# Designing a minibinder against a TubC docking domain

The target is a TubC N-terminal docking domain-containing protein from Thiothrix. The site is largely helical and places greasy aromatic side chains beside charged ones. Covering the aromatic rings shields them from water, but covering a polar group costs energy unless it gains a partner. A 65-residue minibinder has to meet both demands at once.

Target sequence: MSNPVMQIINDITATGARFVLDADGVGLDRIIPDDLLELARQHKFAIKRELEAQQAVIRAEGIRLLKVAAHGLPLDFPELQAFFEGDIHDFGSGGVSPAGIRKACEWFAYVYPAWRAQQ

Starting binder: MDIEKLYKILFFLREGEDKKNDPEFIKKLKEYRKILDKADEFLKNNPEYKYQIKFLKYAIEKLLQ

Folding the sequences together gives this model.
Amino acid sequence: MSNPVMQIINDITATGARFVLDADGVGLDRIIPDDLLELARQHKFAIKRELEAQQAVIRAEGIRLLKVAAHGLPLDFPELQAFFEGDIHDFGSGGVSPAGIRKACEWFAYVYPAWRAQQ
Amino acid sequence: MDIEKLYKILFFLREGEDKKNDPEFIKKLKEYRKILDKADEFLKNNPEYKYQIKFLKYAIEKLLQ
Repeated sequence: MSNPVMQIINDITATGARFVLDADGVGLDRIIPDDLLELARQHKFAIKRELEAQQAVIRAEGIRLLKVAAHGLPLDFPELQAFFEGDIHDFGSGGVSPAGIRKACEWFAYVYPAWRAQQ
Repeated sequence: MDIEKLYKILFFLREGEDKKNDPEFIKKLKEYRKILDKADEFLKNNPEYKYQIKFLKYAIEKLLQ
């Protein structure tokens, strides 16, 4: 059984709305029924914390998939991770196939020795 | 632009590791940069090459610095 905060999140997203996270809170991309809106306001910080936890899980999975894709390649993993920092969410949320990630790593490894001395 | 061109650029970058100061190498890098800057239309039809194009653009900029 999901926790109560997740049920609120699921009920809201079932209306088609999406949460928008910012530095000070959480918002919505559309109008939702008043009873759901009031419930979201009452649990605002718990919802934000849960959504941030979900983002952290996606990031961790993206990094894991990148590590798998880089296995056996002659590259510096911290530099590879820094290069793909803006793409890690797509990796972790299923936006890129494992084969696609591997191919990107292979291209990185193929050329990286040619210009690494310039860094 | 097509897939063959992308691989041609990749191999060019690999072969150029000791040509950083060669004016003809630099000239060709700038030509390839222009080609890659126009990749949006190619990516509409070939989205799986997004990261390859991102890498090639990055590598060219590093070599031109």

All structures and outcomes here are predicted by a model, not measured in an experiment. Each step changes the incumbent, the best binder so far, and is compared with it.

## Step 1: E17I/Q52N/Y58F

With E17I/Q52N/Y58F, predicted binding is stronger. In a binder loop, E17 rests on target A114, whereas the nonpolar I17 also reaches target W115 and Q118. In helix 3, N52 keeps the contact that Q52 makes with target W107 and adds packing and a backbone hydrogen bond to target K103. Binder F58 stays on target F83 but leaves W115.

The new packing and the hydrogen bond could both help, but no single change can take the credit. This variant becomes the incumbent.

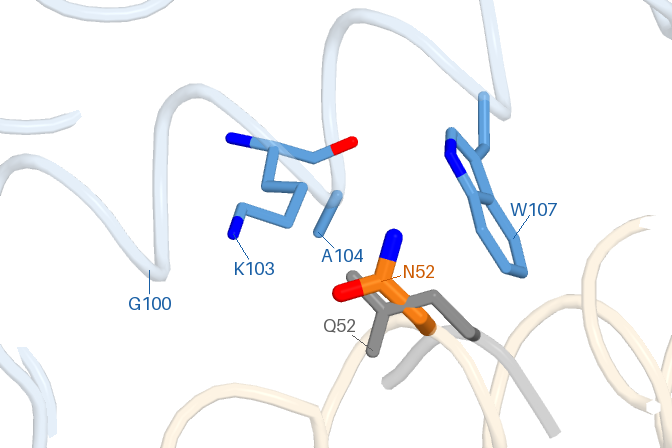
Q52N beside target G100, K103, A104 and W107, with the old side chain gray, the new one orange and target residues blue. Only one of the repeated predictions is pictured each time, with dashes for its possible hydrogen bonds; the text follows the consensus of the predictions, so the two can differ.

## Step 2: L10I

L10I scores far below the incumbent and is discarded. Binder L10, in helix 1, packs against target W107 and Y110, but with isoleucine the complex cannot be placed reliably. The two residues are isomers, so the likely problem is shape: isoleucine branches next to the backbone and suits a helix less well.

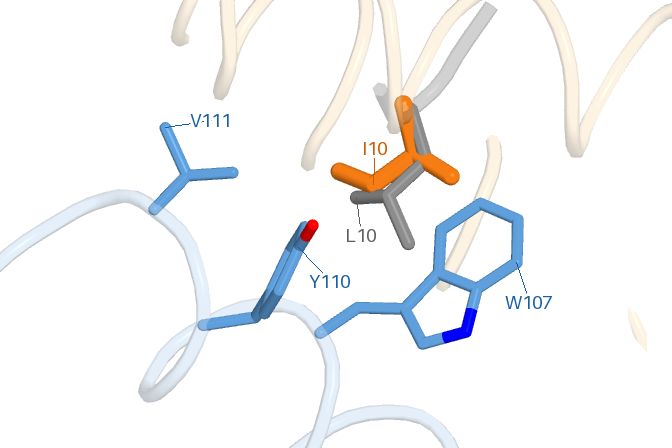
L10I with target W107, Y110 and V111.

## Step 3: A59M

A59M is predicted to stabilize the complex greatly. The binder's small A59, in helix 3, touches only target W115, while methionine reaches V111 as well. Nearby, binder F55 gains contact with target Y112, although binder L13 and L63 lose interactions with W115. The long, flexible side chain probably fills nonpolar space that alanine leaves empty. M59 joins the incumbent.

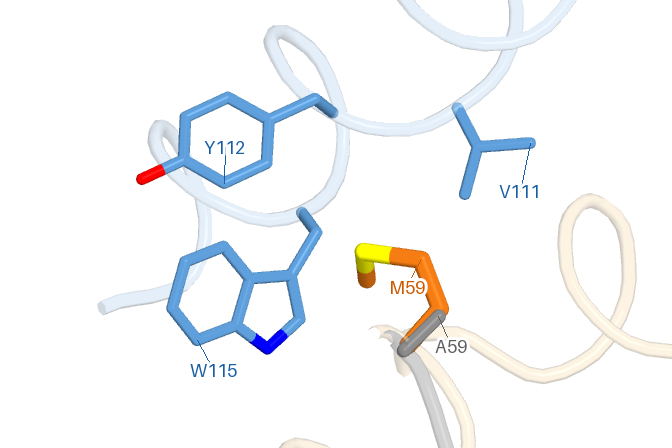
A59M with target V111, Y112 and W115.

## Step 4: F11L

F11L leaves predicted binding about the same. In helix 1, binder F11 lies against target Y110, which leucine only grazes. This ring contact appears to contribute little, and the incumbent keeps F11.

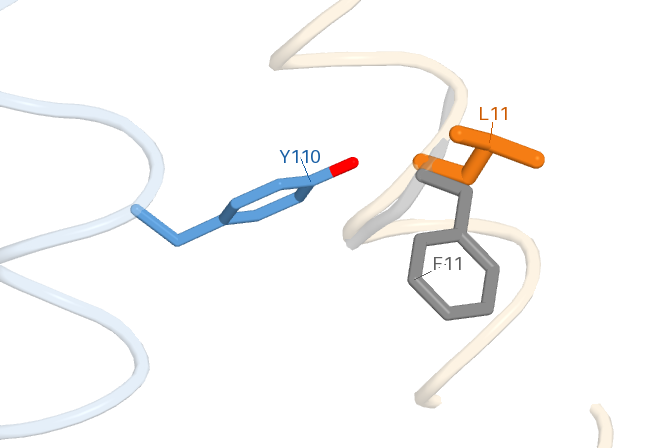
F11L beside target Y110.

## Step 5: Y7Q

Y7Q scores about level with the incumbent. Tyrosine and glutamine both rest on target W107 from helix 1, so this contact seems not to need an aromatic ring. With no gain, Y7 stays.

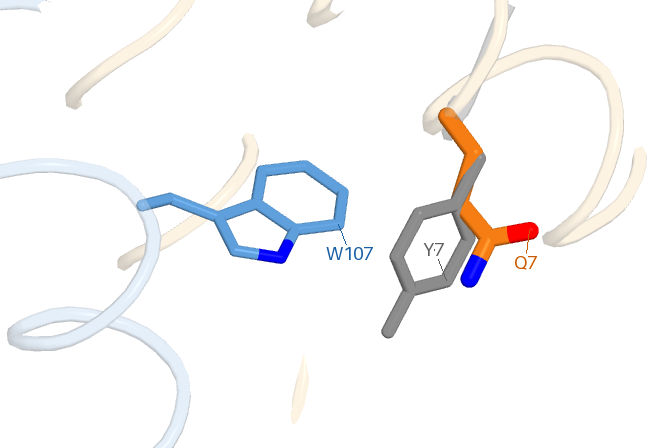
Y7Q beside target W107.

## Step 6: F58Y

Restoring tyrosine with F58Y has no appreciable effect on predicted binding. Either ring packs from helix 3 against target F83 and Y112, so the hydroxyl seems immaterial. This hints that Y58F is not the source of the gain in step 1, although the neighboring position 59 now differs. F58 is retained.

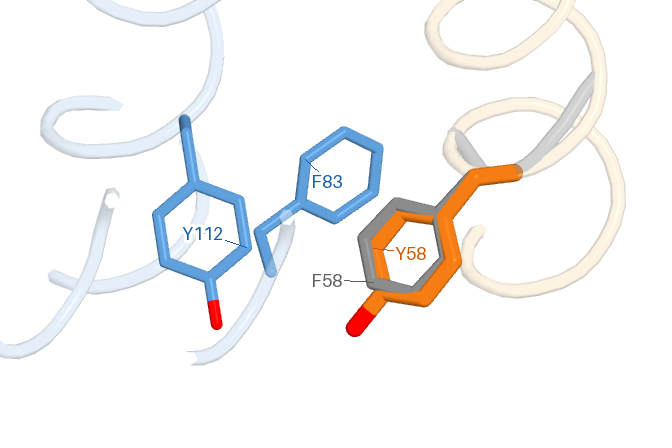
F58Y with target F83 and Y112.

## Step 7: L56F

Predicted binding is weaker with L56F. Both side chains pack from helix 3 onto target W107, and binder Y49 even gains a contact with that ring. The contacts do not explain the loss, though the bulkier phenylalanine may crowd its neighbors. The incumbent keeps L56.

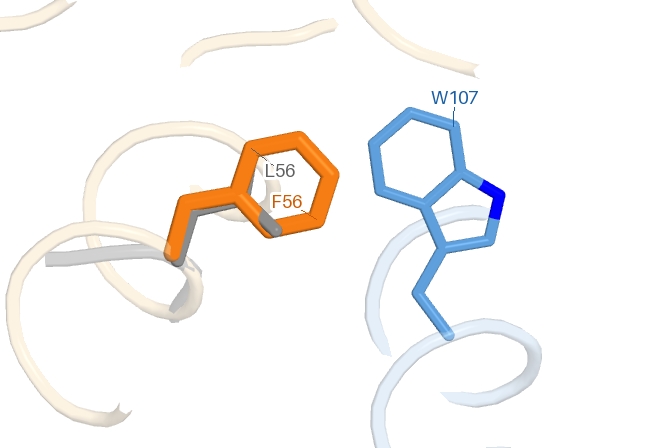
L56F beside target W107.

## Step 8: L10S/R14D/I17V

L10S/R14D/I17V is predicted to destabilize the complex severely, and no dependable binding arrangement emerges. In the incumbent, L10 covers target W107 and Y110, and I17 covers A114, W115 and Q118. Between them, binder R14 extends from helix 1 across target Y110, V111 and A114 and hydrogen-bonds to the Y110 backbone.

All three replacements are shorter or smaller, and aspartate cannot donate the hydrogen bond that arginine does. Together they probably strip this side of the interface, though their shares are unknown. None is kept.

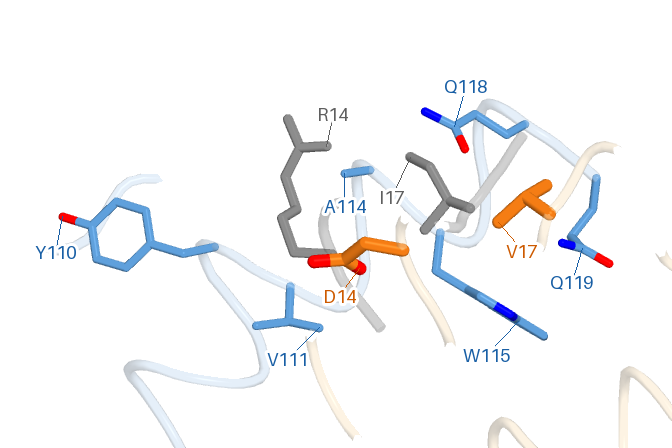
I17V and R14D with target Y110, V111, A114, W115, Q118 and Q119.

## Step 9: Y7L/K54A/F55D

Y7L/K54A/F55D scores far below the incumbent, with no trustworthy model of the complex, and is dropped. Before the changes, binder Y7 touches target W107, while K54 in helix 3 packs on target F83 and forms a salt bridge with D87. Binder F55 sits among target F83, W107, F108, V111 and Y112.

Alanine cannot make the salt bridge, and aspartate would bring a charge into a hydrophobic pocket. Since position 7 tolerates glutamine, the helix 3 changes are the likelier causes.

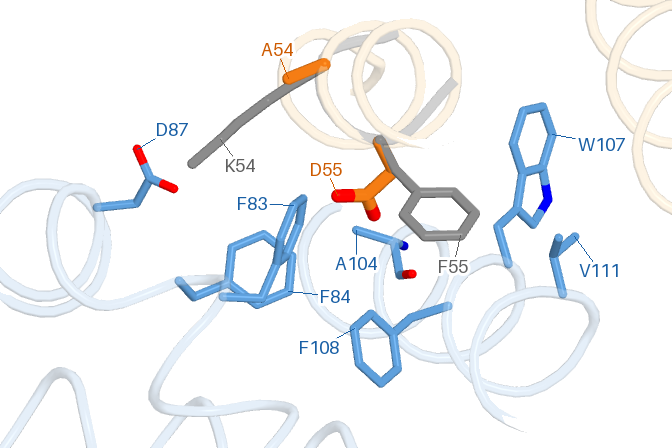
F55D and K54A laid onto the earlier design's pose, with target F83, F84, D87, A104, W107, F108 and V111.

## Step 10: Y51R/F55L/F58M

For Y51R/F55L/F58M, predicted binding is much weaker. In helix 3, binder Y51 packs on target F84, D87, F91 and V96 and hydrogen-bonds to D90. Arginine forms salt bridges with both target aspartates but loses F91 and V96, and the bridge from binder K50 to target D90 disappears. Binder L55 falls short of target V111 and Y112, while M58 keeps the partners of F58.

The new charge pairs apparently fail to repay the lost aromatic packing, although the changes are not tested separately. The incumbent stands.

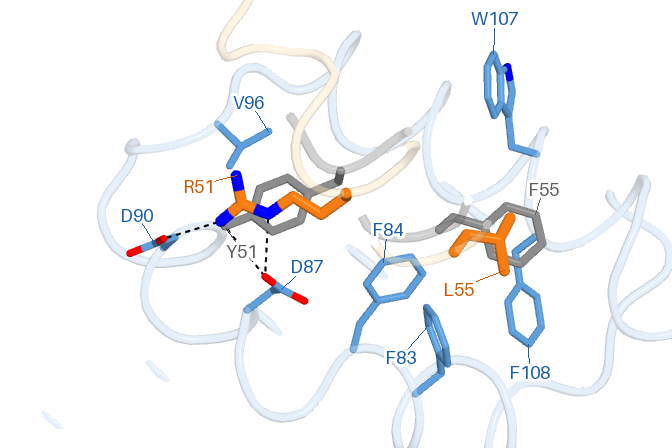
Y51R and F55L with target F83, F84, D87, D90, V96, W107 and F108.

## Step 11: Y49D/N52M/M59V

A large drop in predicted binding follows Y49D/N52M/M59V. In the loop before helix 3, binder Y49 packs on target K103, whereas D49 merely brushes target W107. Binder M52 still touches W107 but gives up the packing and backbone hydrogen bond that N52 makes with K103. Binder V59 reaches target V111 but not W115.

Binder L6 and L56 also lose target W107, though Y7 gains a hydrogen bond to it. The losses are too scattered to blame on one change, and the variant is set aside.

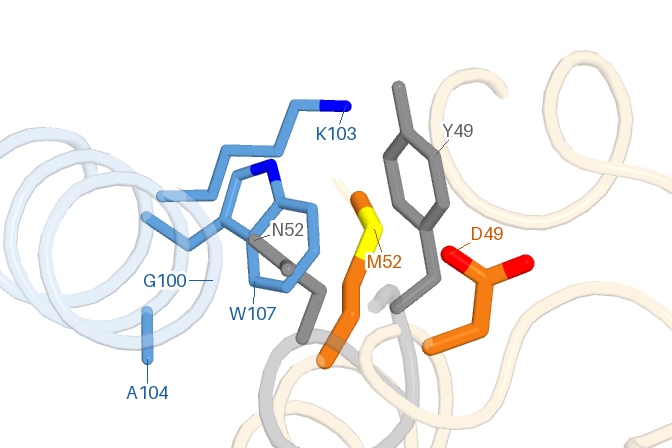
N52M and Y49D with target G100, K103, A104 and W107.

## Step 12: K62L

K62L is predicted neither to stabilize nor to destabilize the complex noticeably. Late in helix 3, binder K62 lies on target W115, and leucine adds a contact with Y112. The hydrocarbon stem of lysine may already supply the useful packing here. K62 remains.

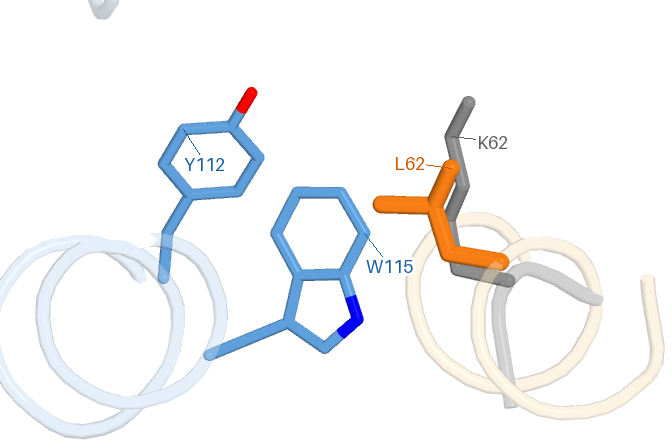
K62L with target Y112 and W115.

## Step 13: L6F/Y51H/K62L

L6F/Y51H/K62L scores far below the incumbent, and its placement on the target is uncertain. Because K62L alone is neutral, suspicion falls on the other changes. Phenylalanine may be too bulky where binder L6, in helix 1, meets target W107. Histidine is smaller and more polar than binder Y51, and may fail to cover target F84, F91 and V96 while reaching D90. The changes are not adopted.

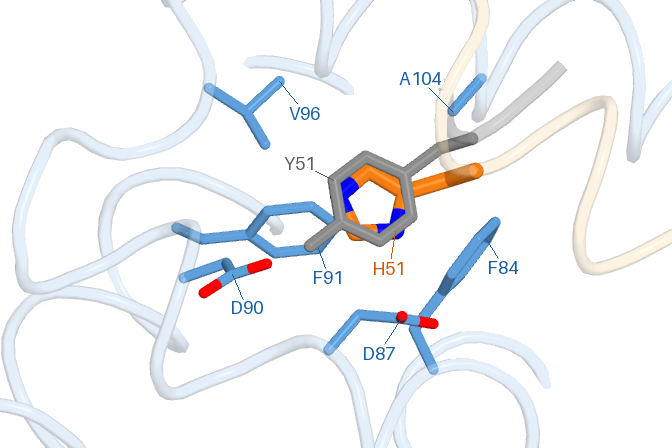
Y51H with target F84, D87, D90, F91, V96 and A104.

## Step 14: E48A

Predicted binding is essentially unchanged by E48A. The binder's loop residue E48 only skims target S97 and G100, and alanine skims G100 alone. A side chain this peripheral probably has little to lose. The incumbent keeps E48.

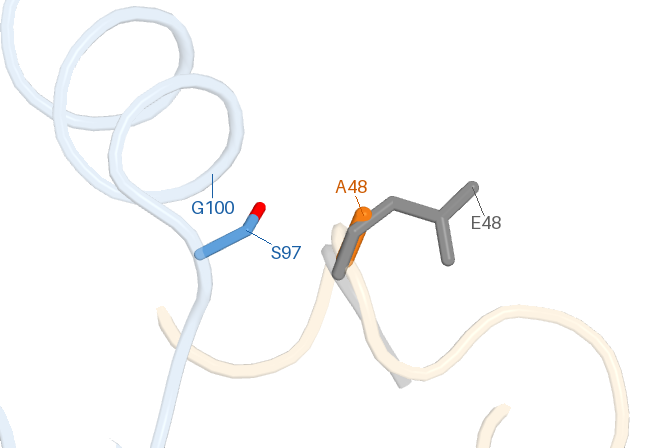
E48A near target S97 and G100.

## Step 15: F55Y

F55Y is predicted to destabilize the complex sharply. Binder Y55 retains all the packing partners of F55 and adds hydrogen bonds to the backbone of target F108 and Y112, so the contacts alone do not account for the result. The hydroxyl may crowd the pocket, or cost more to remove from water than its new bonds return. F55 stays.

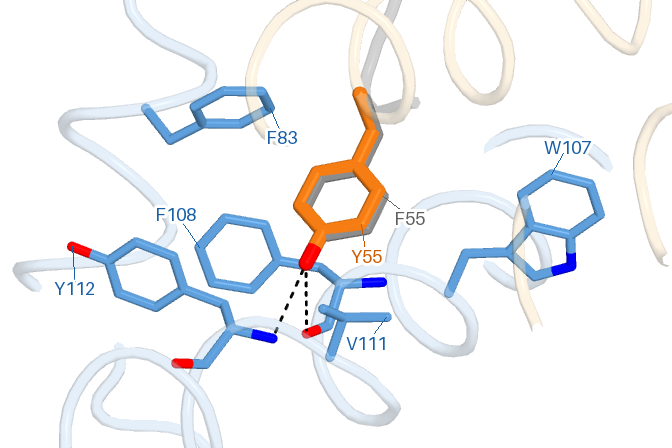
F55Y with target F83, W107, F108, V111 and Y112.

## Step 16: K54H/M59F/K62M

K54H/M59F/K62M scores about the same as the incumbent. Binder H54 trades the salt bridge with target D87 for a hydrogen bond and leaves F83. Binder F59 holds target V111 and W115 and adds F83 and Y112, while M62 also gains Y112. Meanwhile, binder Y51 loses target F84 and its bond to D90, and binder F55 exchanges target Y112 for F84. Gains and losses may cancel, and the incumbent is kept.

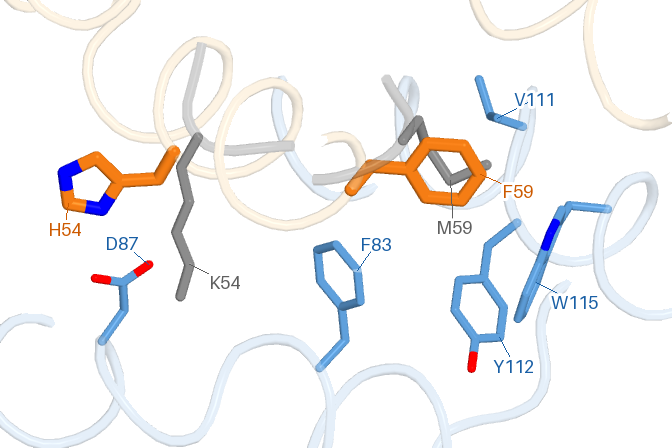
M59F and K54H with target F83, D87, V111, Y112 and W115.

## The resulting design: E17I/Q52N/Y58F/A59M

The best design is the one from step 3. Its predicted binding is far stronger than that of the starting binder, and its interface is modeled with confidence.

Final binder: MDIEKLYKILFFLREGIDKKNDPEFIKKLKEYRKILDKADEFLKNNPEYKYNIKFLKFMIEKLLQ

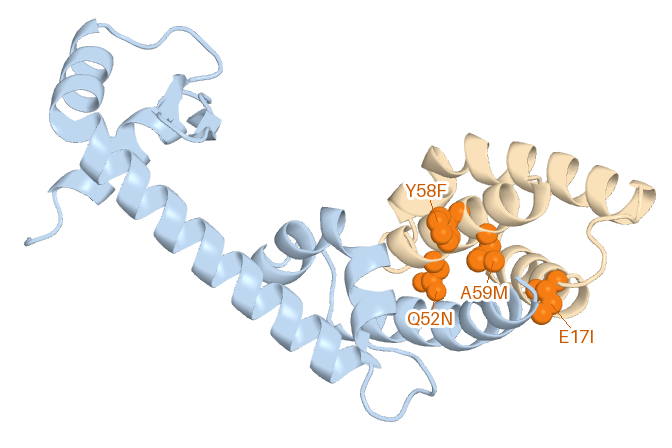
The whole final complex, with the target pale blue, the binder pale orange and side chains that differ from the start as orange spheres.

## What this target wants from a binder

The predictions favor closely fitted nonpolar side chains on the target's aromatic surface. The clearest preferences are for phenylalanine at binder position 55, leucine at 10 and 56, and methionine at 59, long enough to span target V111 and W115. Phenylalanine at 59 is also tolerated alongside other changes.

Evidence from combined changes favors binder Y51 over the patch around target F91 and D90, N52 and R14 as hydrogen-bond partners for the target backbone, and I17 against target W115. Binder K54, or possibly histidine, suits target D87. Binder positions 7, 11, 48, 58 and 62 accept the single replacements tried, without predicted gain.

The predictions argue against isoleucine at 10, added bulk at 56, and a hydroxyl or probably a charge at 55. Extra hydrogen bonds and salt bridges are no guarantee of stronger predicted binding, especially when they come at the expense of hydrophobic fit.